# Reading a minibinder's interface with a flagellar rod protein

The surface this binder covers on a bacterial flagellar basal body rod protein is mostly helical. It joins a stretch near the target's N-terminus, an adjoining loop and a stretch near the C-terminus, mixing greasy side chains with polar ones. All structures and binding effects described here are computer predictions, not laboratory measurements.

Target sequence: MIKGIYSVARGMVQRSQNIDIIANNIANINTTAYKREIPFSEYINEAGEAQFKKLTSMQQGETVLTSNPLDVAISGRGFFMIKNSDGQYELTRDGRFRLSDDGYIVDGNGNKVQGKSGEIYMGELIRNKDSEIKISNNGEIRVGNQFIDTILVVDVEFPESLSRIGASNFLLGNQPFKELNEDDFKLAQGYLEESNTNPILEMEAMIALNKSYETSQKIINALDQSLDHANQIGKI

Starting minibinder: SHLPKREFDRALAALAQSDDPKVLSAVVLIKAMQNARRQGSKNERLKRWLRRQARRVAAEVDSEIAKRLLRQAIDELQ

Folding the sequences together gives this model.
């Protein structure tokens, strides 16, 4: 009787967590650079212990042309680095940037996008509306012929386990990071990365909430492939 | 006609314990609509898709409480 109660209580907690994961994924299917949380109804580690571990799929989403000169997508590995108002660093693949009134490149929340020289200051040159902003594949920013800075692109060892803050942002915290170079990524000015989830995938996950062992096995196999990919990222 | 937040949340938590797949689909859709509203989403395509799915599930589910919560979530997603 006690073991049966424990199994029911564990199953109820796991279902509630999967419902929340699927609901959040659905709410963000059209959110720029949103990274899908992996729902599963059953996860057992190799020691035979029942665990529920929320993992984030870092699969790159499709890239779409927007023609906005401060929209930037990353092709390949890495994240943009954002410094928020508390002085903490956030990582994101959401490249919807704009100019602040003070002349800095900021994200949608007004937080400053980091370059190799720190916060990216465009200065008085950009107040001349005739000056065209060019962002090269390696992240160099030029206004007219003047070099401004290079957008910082970084990576971490275990991106799938980063703590989510907001829809498409992750908190760096105390994790070490590496600056990436042009061998690891290309930036595409005028493009944005889409969410890496879709309604069909989430509808399948809703059906899996009541499915038996067969569905759980498919999720375990997909999770195993994602973990292998994360380990390979750590070797680079 | 709308339930207060505390009563809504209590009813939603009770529905989440159902074994009925249609009730669980209702719970997921209600939570997705709440998340979209909380984020201040201006994505009208997503809102239309969510309302459409919520109306479909409301027509199919046998639980009157689930129907009521779905309709309230639809109204609040405006």
């Amino acid at each position: 009787m006690i073991k049966g109660i424990y199994s029911v209580a564990r199953g109820m907690v796991q279902r509630s967590q999967n419902i929340d994961i699927i609901a959040n994924n659905i709410a963000n299917i059209n959110t720029t650079a949103y990274k899908r949380e992996i729902p599963f109804s059953e996860y057992i580690n190799e020691a035979g212990e029942a665990q529920f571990k929320k993992l984030t799929s870092m699969q790159q989403g499709e890239t779409v042309l927007t023609s906005n000169p401060l929209d930037v997508a990353i092709s390949g590995r890495g994240f943009f680095m954002i410094k928020n108002s508390d002085g903490q660093y956030e990582l994101t693949r959401d490249g919807r940037f704009r100019l602040s009134d003070d002349g800095y490149i900021v994200d949608g929340n007004g937080n400053k996008v980091q370059g190799k020289s720190g916060e990216i200051y465009m200065g008085e040159l950009i107040r001349n509306k005739d000056s065209e902003i060019k962002i090269s594949n390696n992240g160099e920013i030029r206004v007219g012929n003047q070099f401004i800075d290079t957008i910082l692109v970084v990576d971490v060892e275990f991106p799938e386990s980063l703590s989510r803050i907001g829809a498409s942002n992750f908190l760096l915290g105390n994790q070490p990071f590496k600056e990436l170079n042009e061998d690891d990524f290309k930036l595409a000015q005028g493009y944005l990365e889409e969410s890496n989830t879709n309604p069909i995938l989430e509808m399948e996950a809703m059906i899996a909430l009541n499915k038996s062992y067969e569905t759980s096995q498919k999720i375990i196999n997909a999770l195993d492939q994602s973990l292998d990919h994360a380990n390979q990222i750590g070797k680079i | 006609s709308h339930l207060p937040k505390r009563e809504f949340d209590r009813a939603l938590a009770a529905l989440a314990q159902s074994d009925d797949p249609k009730v669980l689909s209702a719970v997921v859709l209600i939570k997705a609509m709440q998340n979209a509203r909380r984020q201040g989403s201006k994505n009208e395509r997503l809102k239309r898709w969510l309302r459409r799915q919520a109306r479909r599930v409301a027509a199919e589910v046998d639980s009157e409480i689930a129907k009521r919560l779905l309709r309230q979530a639809i109204d609040e997603l405006q």

Each round changes the baseline, meaning the best design so far. Substitutions always refer to the binder.

## Round 1: S41N

Q: What happens when the binder's loop residue Ser41 becomes asparagine?

A: S41N is predicted to be beneficial and joins the baseline. Ser41 has no lasting contact with the target, whereas Asn41 hydrogen-bonds to the backbone of target Ala27, probably thanks to its longer reach. The backbone of binder Gln17 also gains a hydrogen bond to target Tyr213.

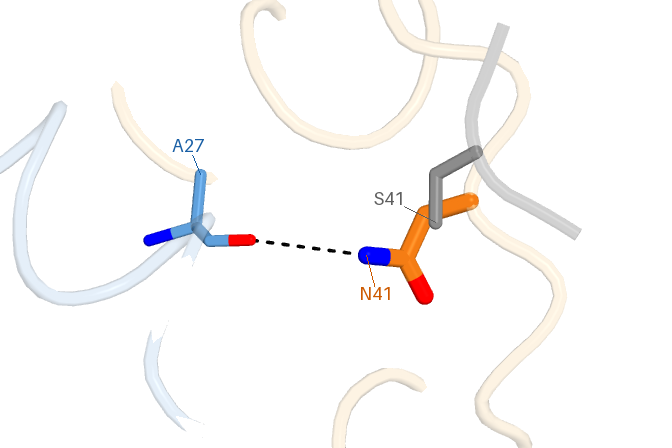
S41N beside target Ala27, with the old side chain gray, the new one orange and target residues blue. Here and below, any dashes link polar atoms that lie close in one sampled model; a bond that most other predictions lack is treated as absent in the text.

## Round 2: V28T

Q: How does threonine compare with Val28 in the binder's helix 2?

A: The substitution is predicted to be neutral, so valine stays. Both residues touch target Ile22 and Met206, while threonine trades Ile19 for Ala23. Binder Lys31 also loses touch with that isoleucine. Threonine's valine-like shape may explain why this greasy patch tolerates its hydroxyl.

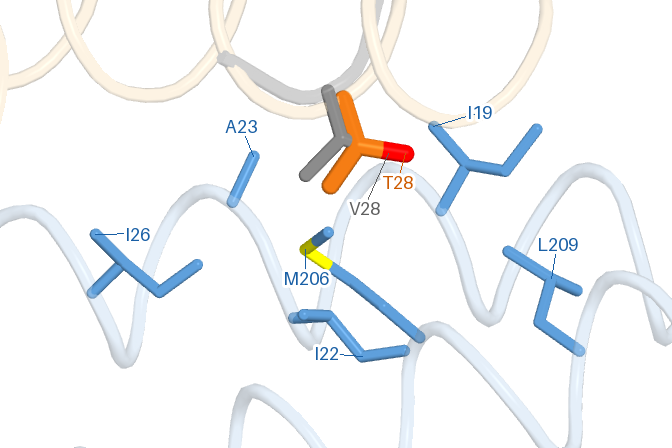
V28T among target Ile19, Ile22, Ala23 and Met206.

## Round 3: L46W

Q: What does tryptophan do in place of Leu46 in the binder's helix 3?

A: It is expected neither to help nor to hurt, and is not kept. Leucine rests against target Ala27, while tryptophan meets target Ile26 and Ile29 in a shifted pose. One hydrophobic contact seems to stand in for another.

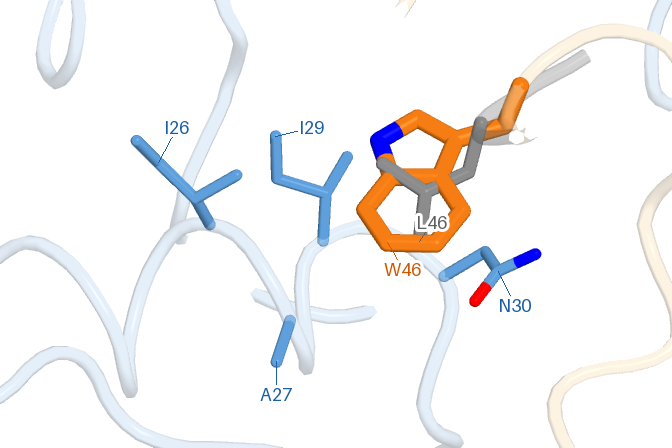
L46W near target Ile26, Ala27 and Ile29, with the old binder superimposed on the new pose.

## Round 4: W49F

Q: What if Trp49, in the binder's helix 3, becomes phenylalanine?

A: W49F is predicted to be harmless, without improving the baseline. The smaller ring keeps target Pro199 and adds Ile29. Binder Asp19 gains a salt bridge to target Arg15, and binder Asn35 a hydrogen bond to target Asn24. However, binder Gln17 and Asp19 let go of target Tyr213, and binder Leu46 leaves target Ala27. These changes may cancel.

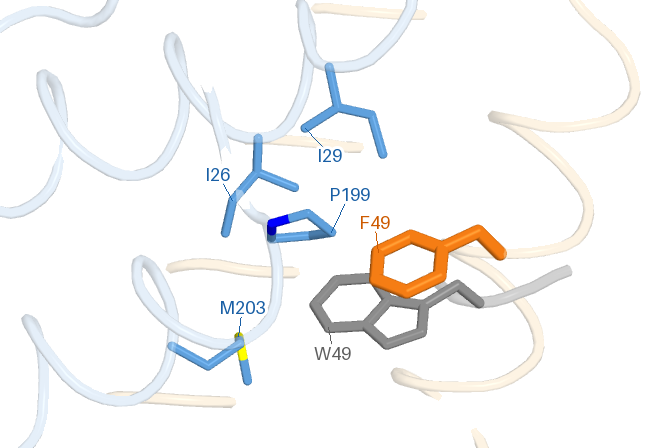
W49F with target Ile26, Ile29, Pro199 and Met203.

## Round 5: D19Y/K31Y

Q: How does the binder fare with tyrosines replacing loop residue Asp19 and helix 2 residue Lys31?

A: The pair is predicted to be highly deleterious and is dropped. In the baseline, Asp19 leans on target Tyr213, while Lys31 touches target Ile19 and forms a salt bridge with target Asp20. The variant cannot be placed reliably. Tyrosine cannot preserve that charge pairing, but either substitution could be responsible.

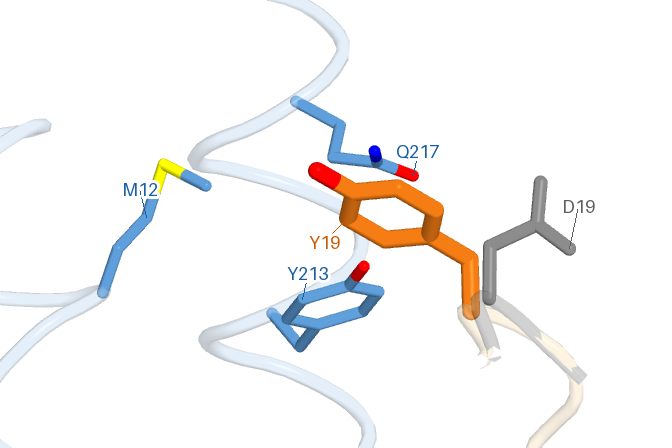
D19Y near target Met12, Tyr213 and Gln217, with the variant overlaid on the earlier pose.

## Round 6: K22P

Q: What follows from replacing Lys22, in the binder's helix 2, with proline?

A: The variant is predicted to bind much more tightly and becomes the baseline. Neither residue holds a steady contact with the target, so contacts do not explain the gain. Proline often suits the first turn of a helix, and it may steady the binder's shape here.

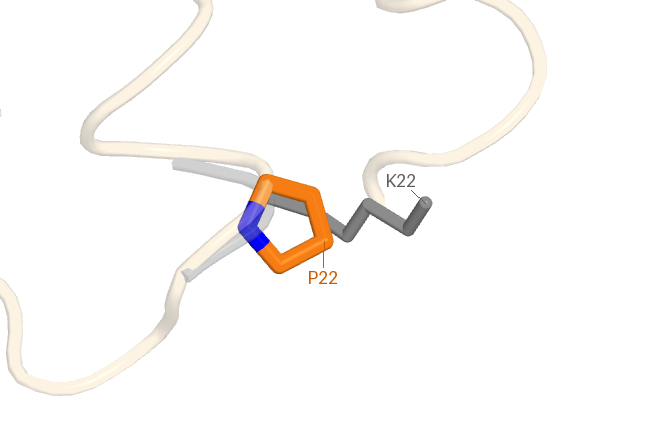
K22P, with no target residue near enough to draw.

## Round 7: S25M/A32R

Q: What is the effect of methionine at Ser25 and arginine at Ala32, both in the binder's helix 2?

A: Together they are expected to hurt badly, and neither is kept. Ser25 only grazes target Asn210, and Ala32 nestles against target Ala23 and Ile26. No dependable pose emerges for the variant. Crowding is plausible at both positions, though this round cannot separate them.

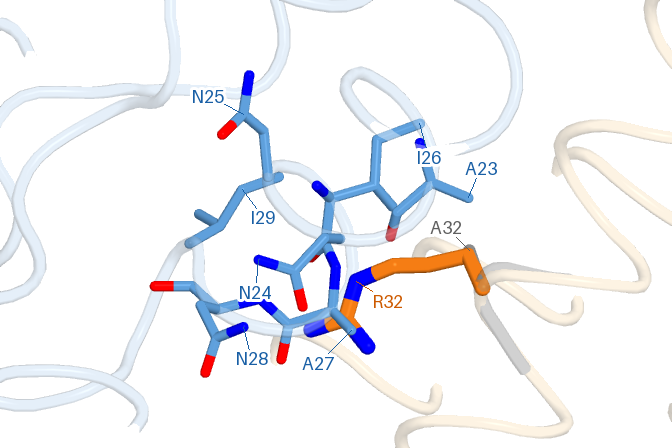
A32R by target Ala23, Ile26 and Ala27, with the variant overlaid on the earlier pose.

## Round 8: S25I

Q: How does isoleucine alone perform at binder position 25?

A: S25I is predicted to be very harmful, so serine remains. Serine brushes target Asn210, whereas isoleucine presses against target Met206. The backbone of binder Ser18 gains a hydrogen bond to target Arg15, but binder Asn43 loses its bond to target Asn30. Despite the new greasy contact, extra bulk here may disturb how the binder sits.

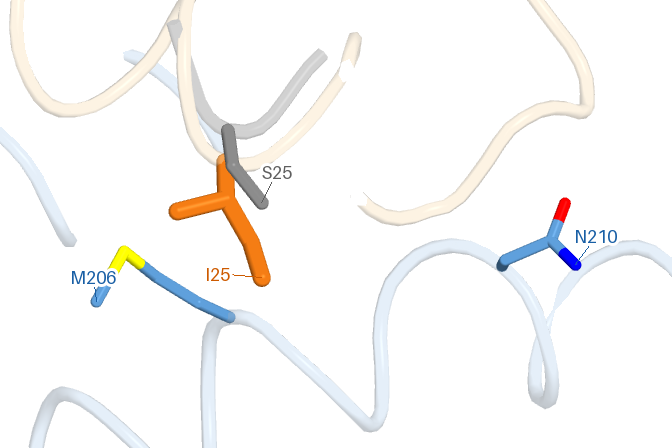
S25I beside target Met206 and Asn210.

## Round 9: D19P

Q: What does proline do at the binder's loop position 19?

A: Weaker binding is predicted, and Asp19 is retained. Both residues lie against target Tyr213, so that contact does not account for the loss. Proline may constrain the loop awkwardly, and it removes a negative charge near target Arg15.

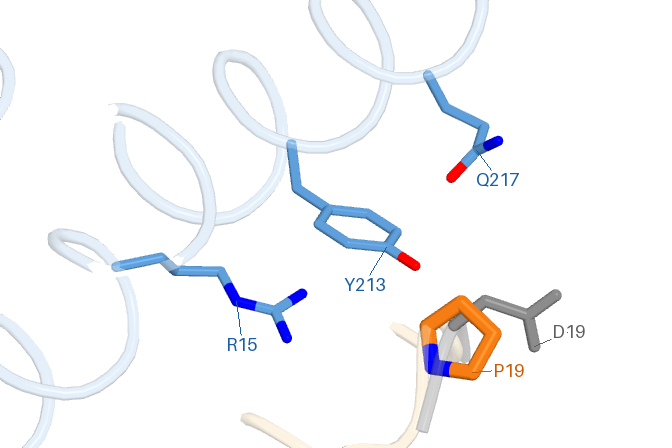
D19P with target Arg15, Tyr213 and Gln217.

## Round 10: L24R

Q: What happens when arginine replaces Leu24 in the binder's helix 2?

A: L24R is expected to hurt and is set aside. Leucine sits against target Arg15 and Tyr213, while arginine instead hydrogen-bonds to the backbone of target Asn210. Binder Ser25 also bonds to Asn210, and binder Leu50 reaches target Ile26. These gains apparently fail to repay the lost packing, and a positive charge near Arg15 may add a cost.

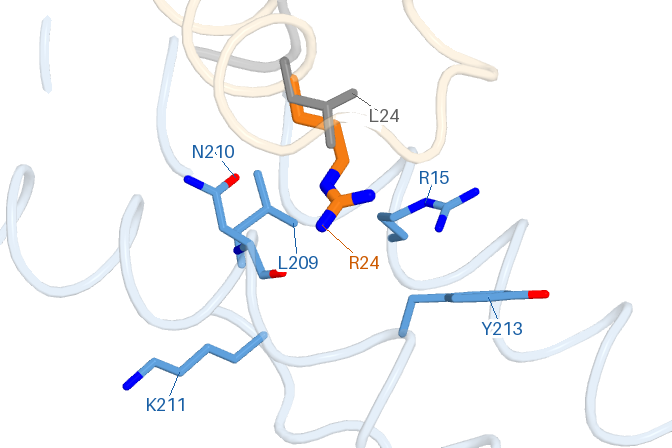
L24R among target Arg15, Asn210 and Tyr213.

## Round 11: S18F/P21Q

Q: How does the binder respond to phenylalanine at loop residue Ser18 and glutamine at helix 2 residue Pro21?

A: This pair is predicted to be strongly deleterious and is discarded. In the baseline, Ser18 skims target Arg15 and Tyr213, and Pro21 rests on target Asn210. The variant's placement is too uncertain to read contacts from, and the loss cannot be assigned to either substitution.

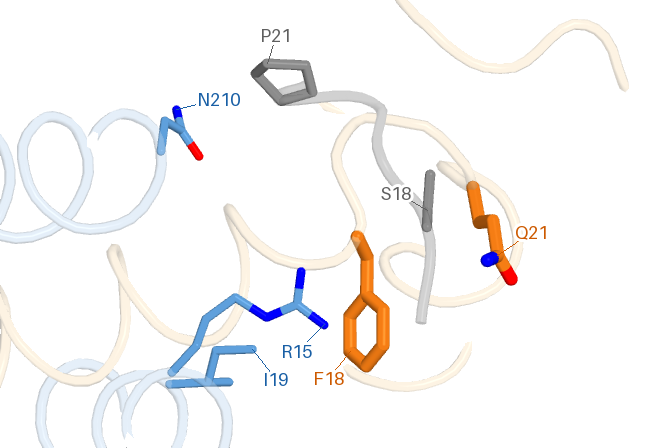
S18F/P21Q near target Arg15, Ile19 and Asn210, with the variant overlaid on the earlier pose.

## Round 12: P21E

Q: What about glutamate alone at binder position 21?

A: P21E is predicted to be neutral, leaving the baseline unchanged. Glutamate lies against target Asn210 as proline does, so the ring appears dispensable. This casts some suspicion on Phe18 in the previous round, although glutamate is not glutamine.

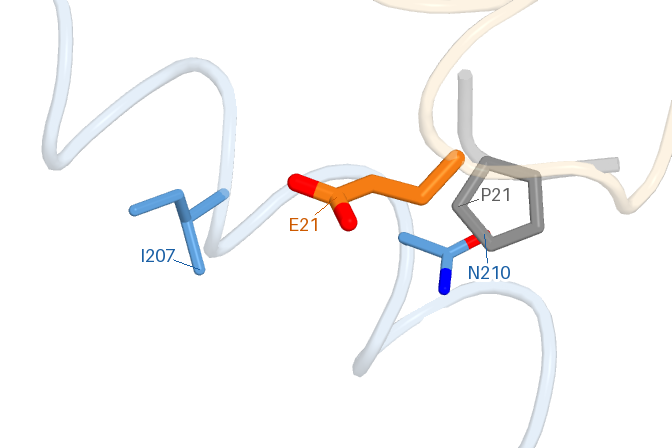
P21E next to target Ile207 and Asn210.

## Round 13: D19E

Q: How does glutamate compare with the binder's Asp19?

A: Predicted binding is about the same, and aspartate stays. Contact with target Tyr213 gives way to a backbone hydrogen bond with target Asn210, while binder Leu24 loses target Arg15. Unlike proline, glutamate preserves both charge and backbone freedom, either of which may explain the tolerance.

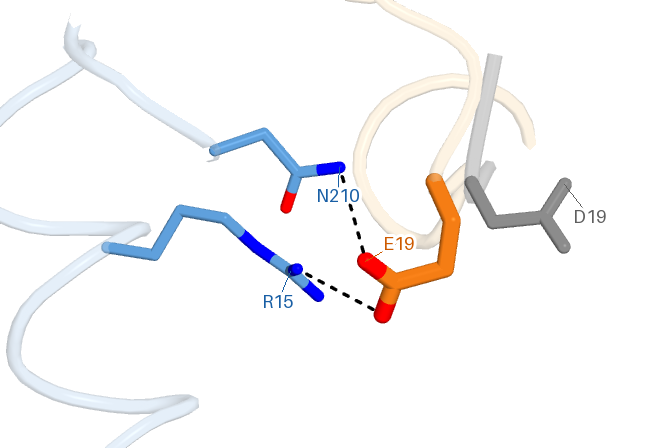
D19E near target Arg15 and Asn210, with the old binder superimposed on the new pose.

## Round 14: A32E

Q: What results from glutamate at binder position 32?

A: The variant is predicted to bind far more weakly and is dropped. Alanine fits against target Ala23 and Ile26, but with glutamate no trustworthy pose is found. The variant carrying arginine here also fared badly, suggesting a snug, nonpolar spot unsuited to long side chains of either charge.

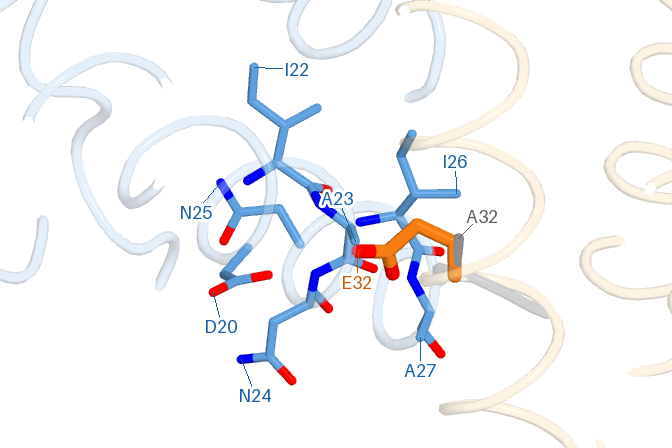
A32E by target Ala23 and Ile26, with the variant overlaid on the earlier pose.

## Round 15: V28W

Q: How does tryptophan fare at binder position 28?

A: A large, harmful effect is predicted, so Val28 remains. Valine is surrounded by target Ile19, Ile22, Ala23 and Met206, whereas the tryptophan variant finds no convincing placement. Since threonine is tolerated, size probably matters more here than greasiness.

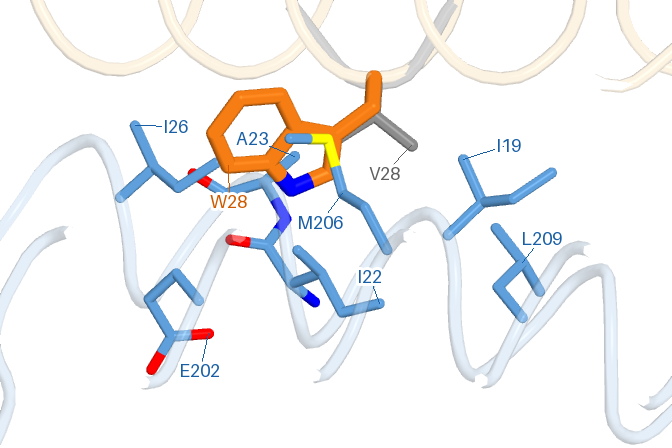
V28W amid target Ile19, Ile22, Ala23 and Met206, with the variant overlaid on the earlier pose.

## Round 16: A11M

Q: What does methionine do in place of Ala11 in the binder's helix 1?

A: A11M is predicted to be harmless but no better, and is not adopted. Neither side chain engages the target consistently, which probably explains the indifference.

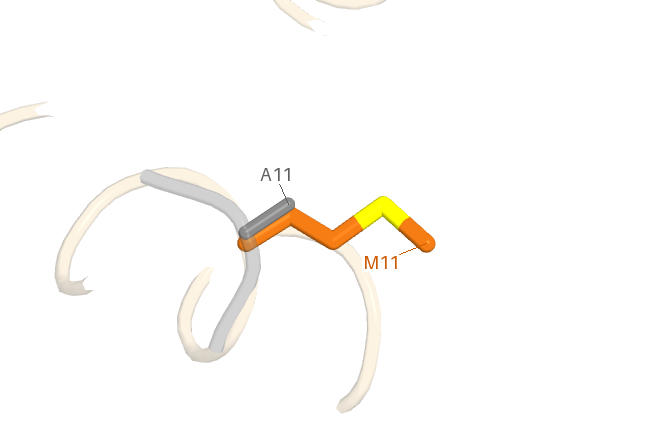
A11M, with no target residue within drawing range.

## Round 17: S18K

Q: What if the binder's Ser18 becomes lysine?

A: This is expected to make little difference, so serine stays. Its faint contact with target Arg15 and Tyr213 disappears, and lysine finds no steady partner. The serine side chain therefore seems to contribute little.

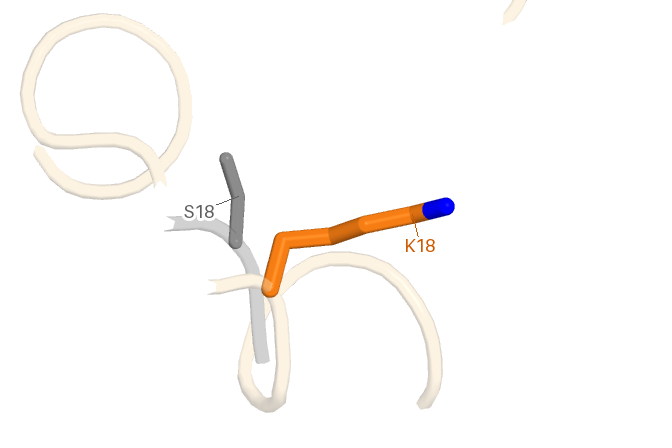
S18K, with no target residue close enough to show.

## Round 18: A36V/R45E

Q: How does the binder fare with valine at Ala36 in helix 2 and glutamate at Arg45 in helix 3?

A: The pair is predicted to be helpful, and both substitutions enter the baseline. Ala36 scarcely reaches target Ala27, while valine settles against it. Arg45 grazes target Asn30, but glutamate makes no lasting contact. Binder Leu24 also loses target Arg15. Filling the gap beside Ala27 is a plausible reason for the gain, though neither substitution is tested alone.

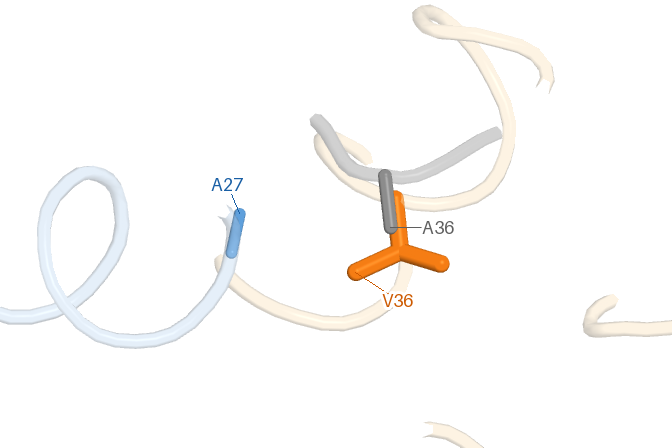
A36V beside target Ala27.

## The resulting design

The best design overall carries K22P/A36V/S41N/R45E. It is predicted to bind much more tightly than the starting design, with a confidently modelled interface.

Final sequence: SHLPKREFDRALAALAQSDDPPVLSAVVLIKAMQNVRRQGNKNEELKRWLRRQARRVAAEVDSEIAKRLLRQAIDELQ

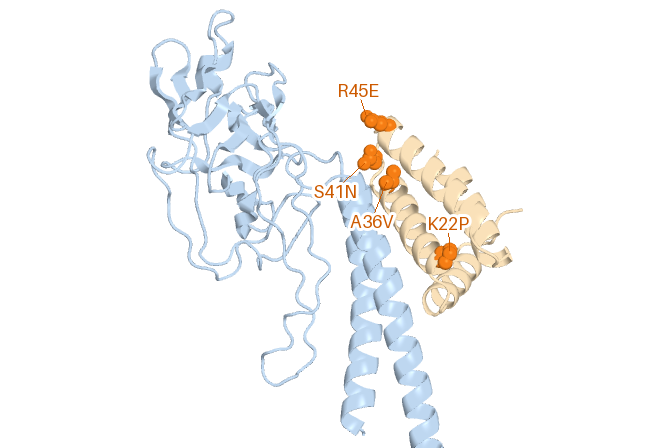
The whole final complex, with the target pale blue, the binder pale orange and side chains that differ from the start as orange spheres.

## What this target wants from a binder

The predictions favor compact side chains where the binder's helix 2 meets the target. Binder position 28 takes valine or similarly sized threonine by target Ile22 and Met206. Position 32 suits alanine against target Ala23 and Ile26, and position 25 suits serine, which hydrogen-bonds to target Asn210 in the final model. Leucine is preferred to arginine at binder position 24, beside target Tyr213. Binder Lys31 pairs with target Asp20, though its value is not isolated.

Around target Ala27, the predictions favor a backbone hydrogen bond from binder Asn41, and binder Val36 is favored together with Glu45. Binder Asn43 bonds to target Asn30 nearby. Helix 3 supplies more adaptable hydrophobic contacts, with leucine or tryptophan at position 46 and either tested aromatic at position 49, against target Pro199. Binder position 19 does best with an acidic residue, and proline at position 22 is strongly favored despite lacking steady target contact.

The predictions argue against tryptophan at binder position 28, long charged residues at 32, isoleucine at 25, arginine at 24 and proline at 19.